The target was a heavy-metal-associated domain-containing protein from Winogradskyella.

Target sequence: MSLISNKVVPGKEGQVFGTNAKLSKDLEKIRQKILTVPGVNHVTINEHVFPRELKVCTDCLVELKAIEDVVIPLGFHVVPKEAFDF

Starting minibinder sequence: SKYDIRIIARGLLIIPSIFDENGNMVDVNIYRMKSAEARLKEIEKILEEISDQPEEIKKKIAEEADELADKGNDVVITYTLDDGKSSLTLRKLN

This is the structural model for those sequences.
């Protein structure tokens, strides 16, 4: 199954992303970088699962690519959690 | 001992992962490839580390995975090692 949507829908549920980053310091760098994307209003980290997760909530429609792209220069990726389903 | 290596390919997104004997994911990488050619080379590179499977089988699996991905299918390649006995399989997702 391909990804159903290329945008994060605004609301309290947000979009959960998985990441190949493992360390708390790297997750915090990723969180801060995602917060710079216009429309993102908060980001929370879940370090109690593997792969680690970040939940991104927005005030408006935000492109998934915009969120994914700001993370790459840090040496990591974020992808919708559903990409790990098999 | 037993473990799995699973390589999910969704379009140009490649997610290799390692699962322990209890079925828990214990390692993961994420690659977003720039082209189908790069995707095939990356899958072949990952499969090179599986030394107990014949090279012709690894090449065939990688090429079949690439063909299915080109047609818009999501796929998973699974390597399983269980007490010295291993297998390499390809499955369409959905």
């Amino acid at each position: 199954m391909s990804l159903i949507s290329n945008k994060v829908v605004p609301g309290k549920e947000g979009q959960v992303f998985g990441t190949n980053a493992k360390l708390s310091k790297d997750l915090e760098k990723i969180r801060q970088k995602i917060l710079t994307v216009p429309g993102v209003n908060h980001v929370t980290i879940n370090e109690h699962v593997f792969p680690r997760e970040l939940k991104v909530c927005t005030d408006c429609l935000v492109e998934l690519k915009a969120i994914e792209d700001v993370v790459i220069p840090l040496g990591f990726h974020v992808v919708p959690k559903e990409a790990f389903d098999f | 001992s037993k473990y799995d290596i699973r390589i999910i390919a969704r379009g140009l997104l490649i997610i290799p992962s390692i699962f322990d004997e209890n079925g828990n994911m214990v390692d993961v990488n994420i690659y977003r490839m720039k082209s189908a050619e790069a995707r095939l080379k990356e899958i072949e590179k990952i499969l090179e580390e599986i030394s107990d499977q014949p090279e012709e089988i690894k090449k065939k699996i990688a090429e079949e995975a690439d063909e299915l991905a080109d047609k818009g299918n999501d796929v998973v390649i699974t390597y399983t090692l269980d007490d010295g006995k291993s297998s390499l399989t390809l499955r369409k997702l959905n």

All structures and effects described here were computed, not measured by experiment.

The first trial made the edit L13Q in the binder's second strand, where the leucine rested against the target's V79. Relative to the starting design, L13Q was predicted to render the binder far less potent. The variant could not be placed reliably on the target. A polar amide is probably a poor partner for the hydrocarbon side chain of a valine.

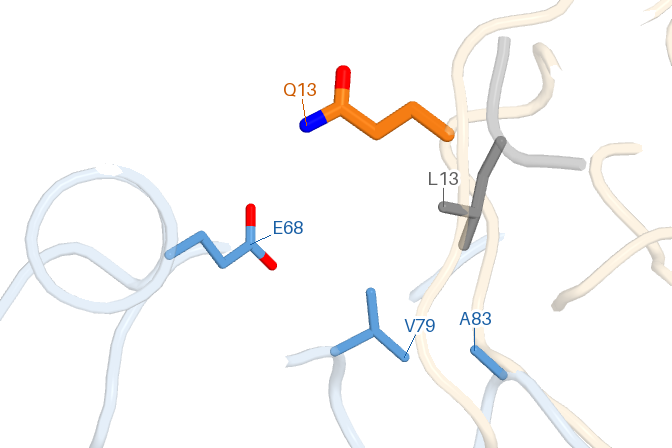
L13Q overlaid on the earlier pose near target E68, V79 and A83, with the old side chain gray, the new one orange and target residues blue. Dashes in these pictures mark polar contacts in a single prediction; the text goes by what most predictions agree on, which may be fewer bonds.

Trial 2 tried I30M in the third strand. The isoleucine sat among the target's T19, N20, H77, V79 and F84. The modelled grip on the target loosened greatly, and no dependable binding arrangement emerged. Methionine is also hydrophobic, but it is flexible and unbranched, so it may have fitted this site less well than the compact isoleucine.

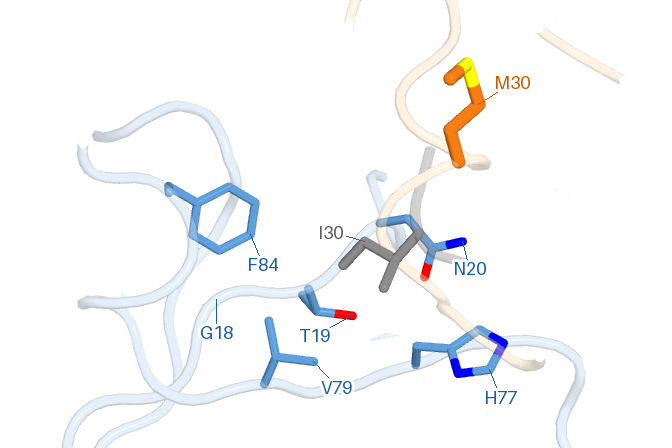
I30M overlaid on the earlier pose among target T19, N20, H77, V79 and F84.

Trial 3 reversed a charge in the binder's first helix with E44K, at a position with no lasting contact with the target. With this edit, binding was expected to be poorer. The lysine did not engage the target either, so the contacts did not explain the loss.

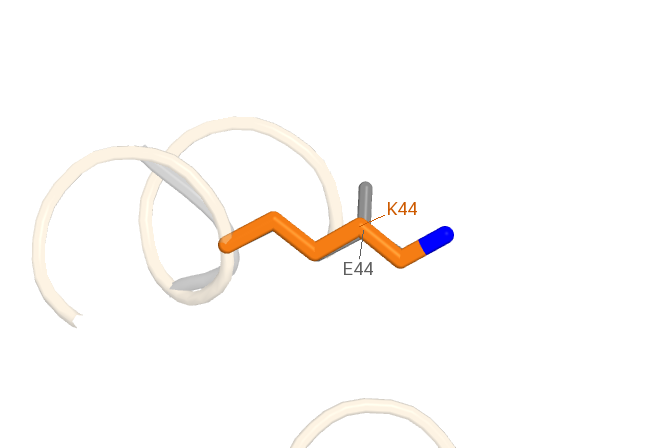
E44K, with no target residue close enough to draw.

Trial 4 combined V28I, K45E and D74S. V28, in the third strand, lay against the target's N20, F50, P51 and F84, while K45 in the first helix and D74 in a loop had no regular partners there. The computed potency fell far below that of the starting design, and the variant's position on the target was uncertain. The extra carbon of isoleucine may have crowded the site, although the two charge changes could also have contributed.

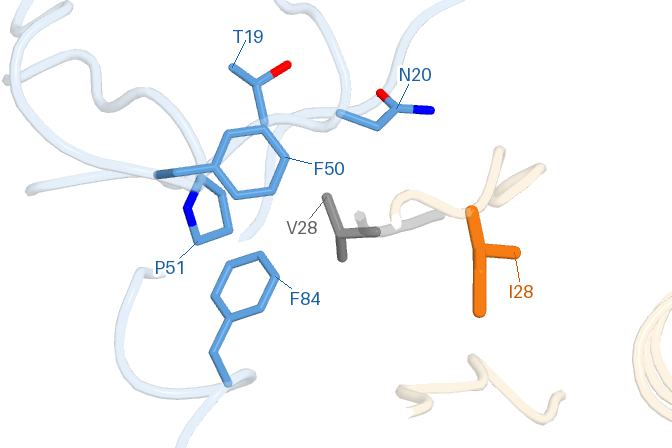
V28I overlaid on the earlier pose beside target N20, F50, P51 and F84.

Trial 5 made R10I, G11E and M33K. R10, in the first strand, hydrogen-bonded to the target's backbone at A83 and D85 and also leaned on A83. The loop residues G11 and M33 did not consistently touch the target. The predicted grip loosened sharply, leaving no trustworthy model of the complex. An isoleucine side chain cannot donate hydrogen bonds, and replacing a glycine can strain a loop, but these effects were not separated.

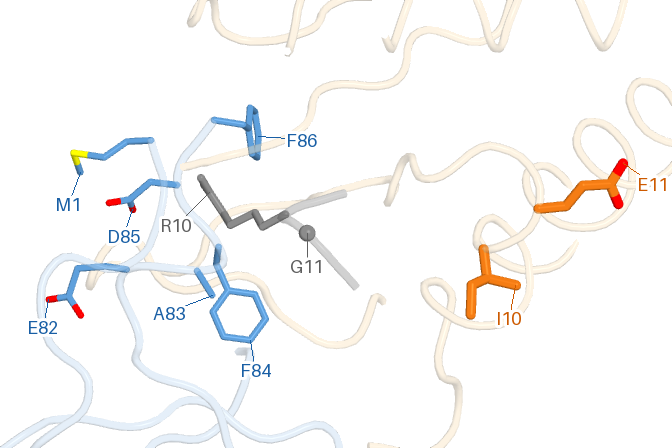
R10I and G11E overlaid on the earlier pose near target E82, A83, F84 and D85.

Trial 6 introduced V76L in the fourth strand, where the valine made no sustained contact with the target. Binding was predicted to be better. The leucine now met F86, the target's last residue, probably because its longer side chain could reach the aromatic ring and add hydrophobic contact. This variant became the best design so far, and V76L was carried forward.

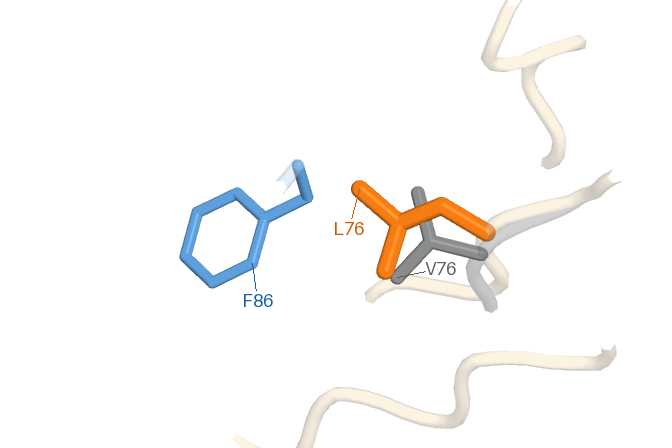
V76L beside target F86.

Trial 7 added A36K in the first helix, where the alanine had no stable partner on the target. The calculations suggested a binder less potent than the best design so far. The lysine found no partner either, and nothing in the contacts accounted for the decline.

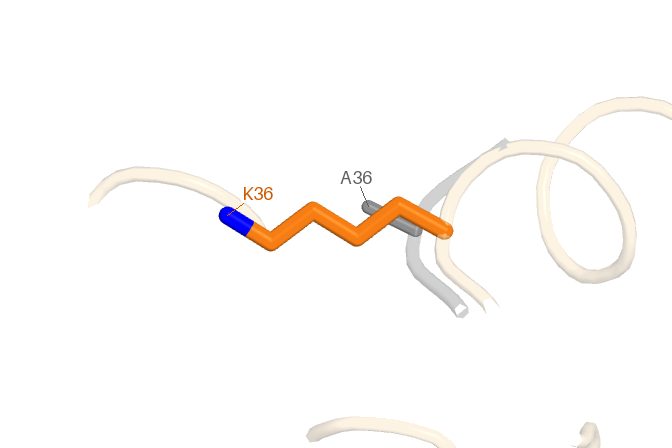
A36K, with no target residue within drawing range.

Trial 8 brought together L13Y, V26N and L76A. L13 touched the target's V79, V26 in the third strand grazed F50, and L76 lay against F86. The modelled grip became much looser, and the binding arrangement was unresolved. Tyrosine may have been too bulky beside V79, asparagine put a polar group by an aromatic ring, and alanine was probably too short to reach F86. Any of these could have mattered.

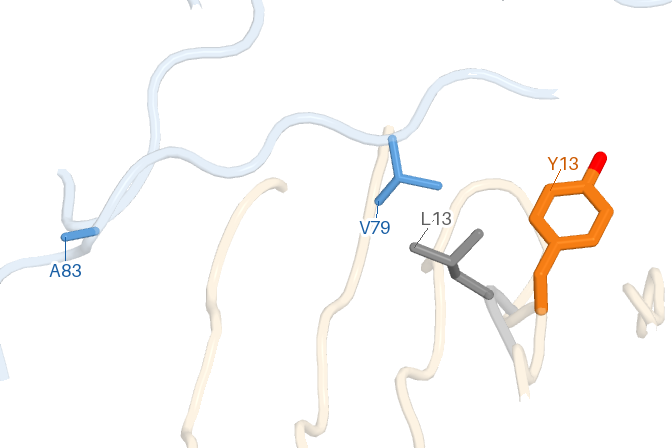
L13Y near target V79 and A83.

Trial 9 installed aromatic residues with I8Y, I15Y and M25W. I8 in the first strand contacted the target's F84 and F86, I15 in the second contacted A83 and F84, and the loop residue M25 covered F50 and P51. Binding was expected to be far poorer, and no convincing complex was obtained. Large, rigid rings may not have fitted where aliphatic side chains already met the target, though no single edit could be blamed.

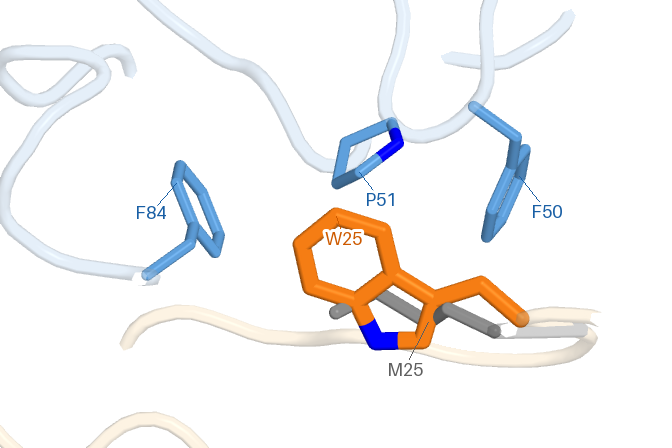
M25W overlaid on the earlier pose next to target F50, P51 and F84.

Trial 10 tested F19I in the second strand, where the phenylalanine rested against the target's F86. F19I was predicted to leave the binder far less potent than the best design so far. The variant had no well-defined place on the target. Isoleucine kept the position hydrophobic, which suggested that the reach or flat face of the ring was what suited F86.

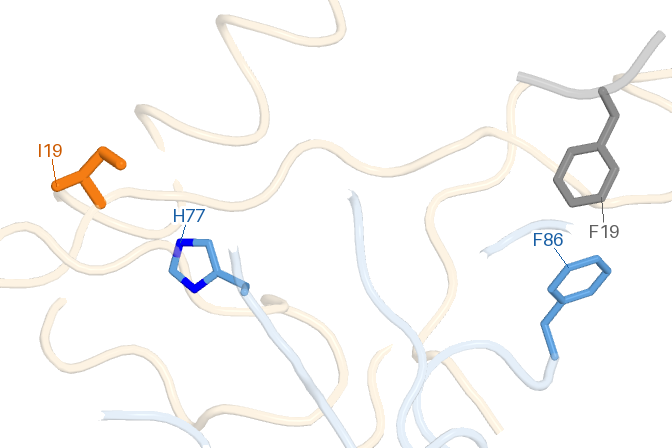
F19I overlaid on the earlier pose near target H77 and F86.

Trial 11 made M25V, I30V and L93I. M25 touched the target's F50 and P51, and L93, in the binder's last loop, touched F86. I30 sat among T19, N20, H77, V79 and F84, and in the best design so far it also formed a backbone hydrogen bond with H77. The computed grip loosened severely, with no reliable placement. The two valines may have left gaps, and isoleucine moved the branch point at position 93, but their individual effects were unknown.

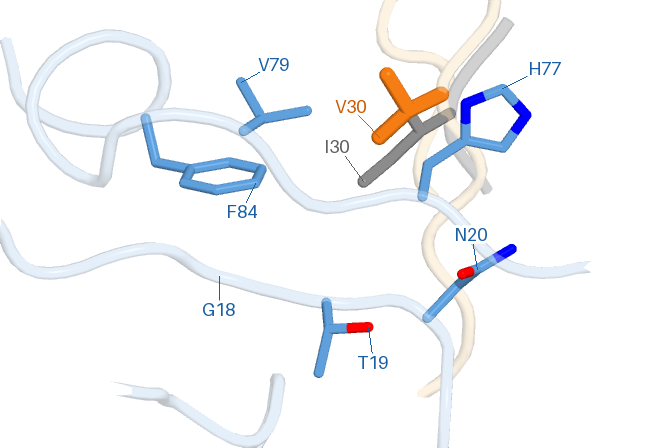
I30V among target T19, N20, H77, V79 and F84.

Trial 12 tried L81I in the fourth strand, at a leucine with no persistent target contact. Predicted binding was poorer. The isoleucine likewise stayed off the target, but the backbone hydrogen bond between binder I30 and target H77 disappeared. A small shift in the binder's sheet was possible, although the lost bond was not shown to be the cause.

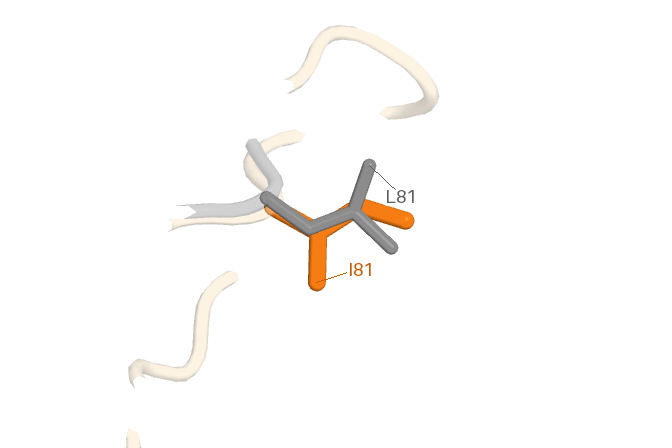
L81I, with no target residue near enough to show.

Trial 13 combined F19M, M25L and D27F. F19 contacted the target's F86, M25 contacted F50 and P51, and D27 in the third strand formed a salt bridge with K22. Together the edits were expected to make the binder far less potent, and the complex could not be modelled with confidence. They removed both the ring next to F86 and the negative charge facing K22, either of which may have been costly, as may the reshaping at position 25.

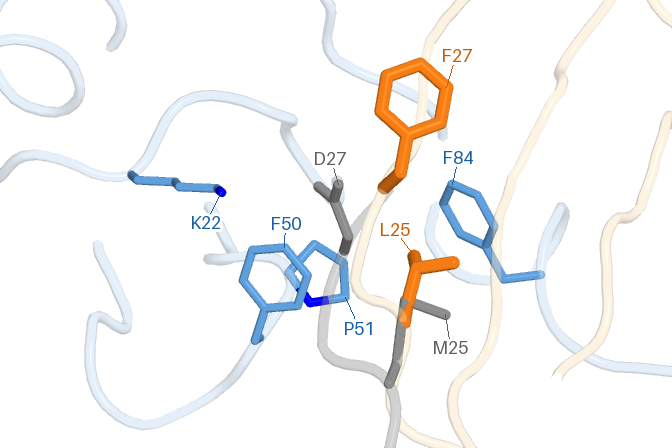
M25L and D27F near target K22, F50, P51 and F84.

Trial 14 made R91Q in the fifth strand, where the arginine hydrogen-bonded to the backbone of the target's F86. The predicted grip neither tightened nor loosened appreciably, and the edit was not kept. The glutamine formed no regular contact, and the bond from binder I30 to target H77 was again absent. Neither hydrogen bond appeared essential, perhaps because the surrounding hydrophobic contacts did most of the work.

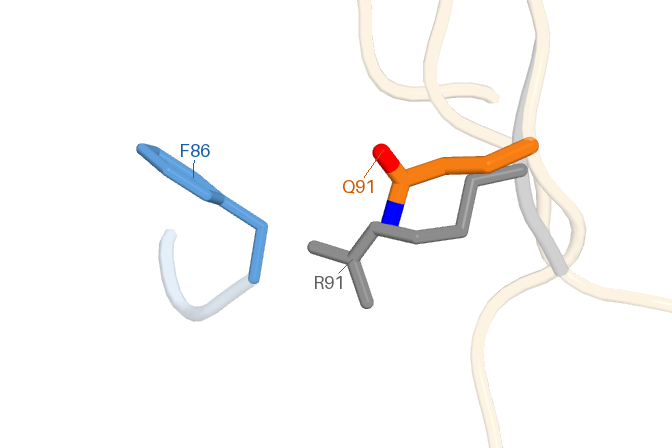
R91Q beside target F86.

Trial 15 tested V28L, replacing the valine that nestled against the target's N20, F50, P51 and F84. Binding was computed to be far poorer, and the variant settled into no dependable position. Like the isoleucine tried earlier alongside other edits, leucine is one carbon larger than valine. This single edit strengthened the inference that the site had little spare room.

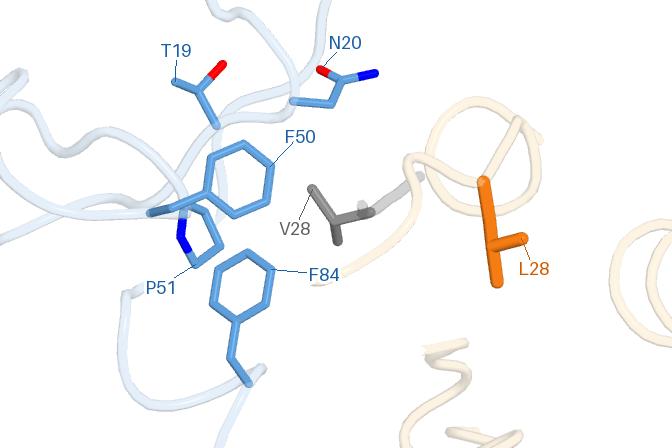
V28L overlaid on the earlier pose among target N20, F50, P51 and F84.

Trial 16 made L13M at the leucine facing the target's V79. The prediction was for a binder far less potent than the best design so far, with its placement left in doubt. Since nonpolar methionine failed as glutamine had, polarity alone could not explain this position. The branched shape of leucine probably mattered too.

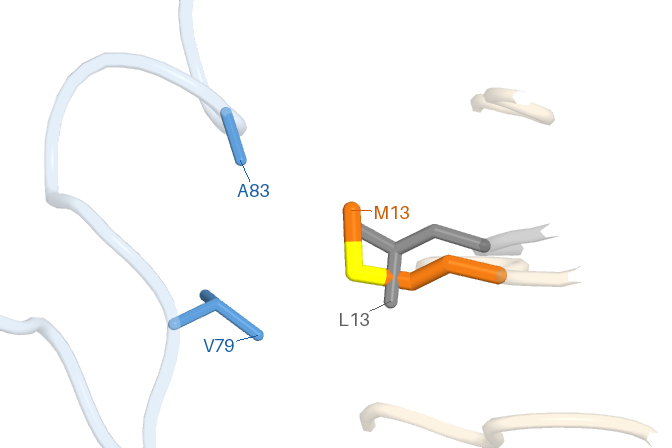
L13M near target V79 and A83.

Trial 17 combined I8V, R10E and L93F. I8 touched the target's F84 and F86, and L93 also touched F86. R10 lay along A83 and, in the best design so far, hydrogen-bonded to the backbone of E82, A83 and D85. The modelled grip loosened drastically, and no credible complex resulted. Glutamate could not donate those bonds and may have been repelled by the acidic E82 and D85. The size changes around F86 could also have hurt.

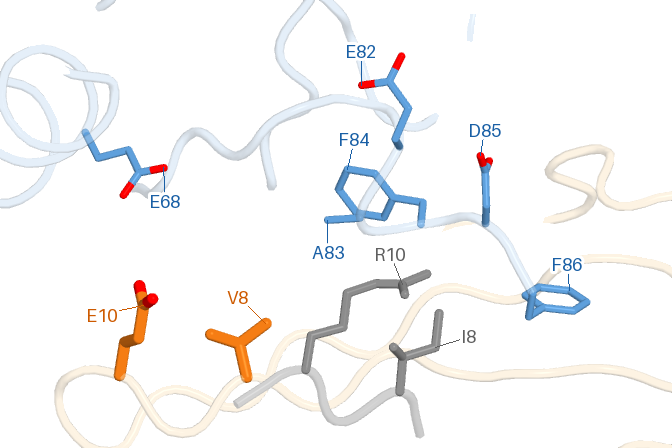
R10E and I8V overlaid on the earlier pose near target E82, A83, F84, D85 and F86.

Trial 18 made Q53V in a loop, L81I in the fourth strand and S86P in the fifth. None of these binder residues was in regular contact with the target. With all three edits, binding was expected to be far better. The new residues did not engage the target either, and the bond from binder I30 to target H77 was lost, so the contacts did not explain the gain. Proline restricts the backbone and may have steadied the fold, but this was untested. L81I had been unfavorable alone, which pointed to the other edits or to the combination. All three were carried forward in the new best design so far.

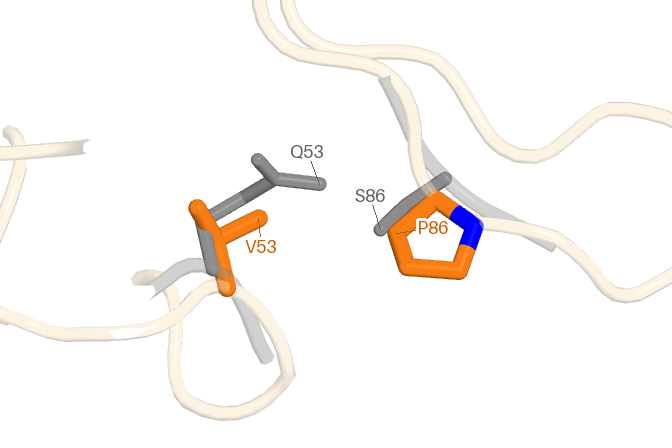
Q53V and S86P, with no target residue close enough to draw.

Trial 19 tried R10Q, L13D and D27M. R10 bonded to the target's backbone at E82, A83 and D85, L13 rested on V79, and D27 paired with K22. The edits were predicted to render the binder far less potent, and its position on the target became unclear. They shortened and neutralized the donor at position 10, put a charge against a valine and removed a salt bridge, so several causes were plausible.

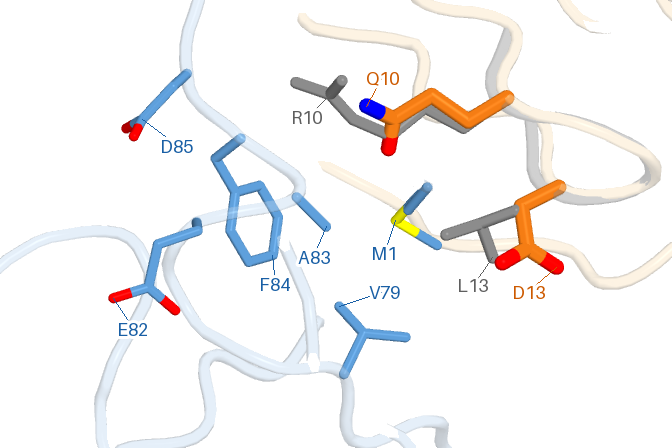
R10Q and L13D overlaid on the earlier pose near target V79, E82, A83 and D85.

The best design overall came from trial 18 and carried Q53V, V76L, L81I and S86P. Its interface was modelled with confidence, and it was predicted to bind far better than the starting design.

Final minibinder sequence: SKYDIRIIARGLLIIPSIFDENGNMVDVNIYRMKSAEARLKEIEKILEEISDVPEEIKKKIAEEADELADKGNDVLITYTIDDGKPSLTLRKLN

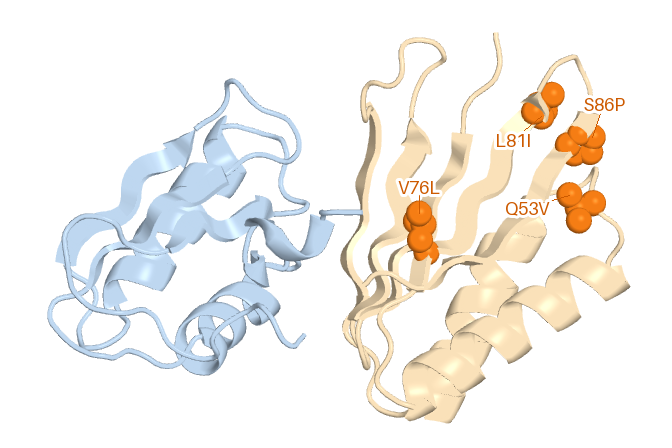
The final complex, with the target pale blue, the binder pale orange and the side chains that differ from the start as orange spheres.

The predictions favored a binder whose sheet presented closely fitted hydrophobic side chains to the target's F50, P51, V79, F84 and F86. Single edits supported leucine at binder position 13 against V79, valine at 28 against F50, P51 and F84, and isoleucine at 30 between T19, N20, H77, V79 and F84. Target F86 was best served by phenylalanine at 19 and leucine at 76. Binder R6, I8, I15, M25 and L93 completed this surface, but none was tested alone.

Among polar contacts, the predictions favored keeping binder R10 against the target's E82, A83 and D85 backbone and D27 against K22, although both were changed only alongside other edits. The salt bridge from binder R32 to target E68 was never probed, and R91 tolerated glutamine. The predictions disfavored extra bulk at 28, polar residues at 13, loss of the ring at 19, and methionine at 13 or 30. Edits away from the interface moved predicted binding in both directions, and the largest gain came from a combination that did not touch the target directly.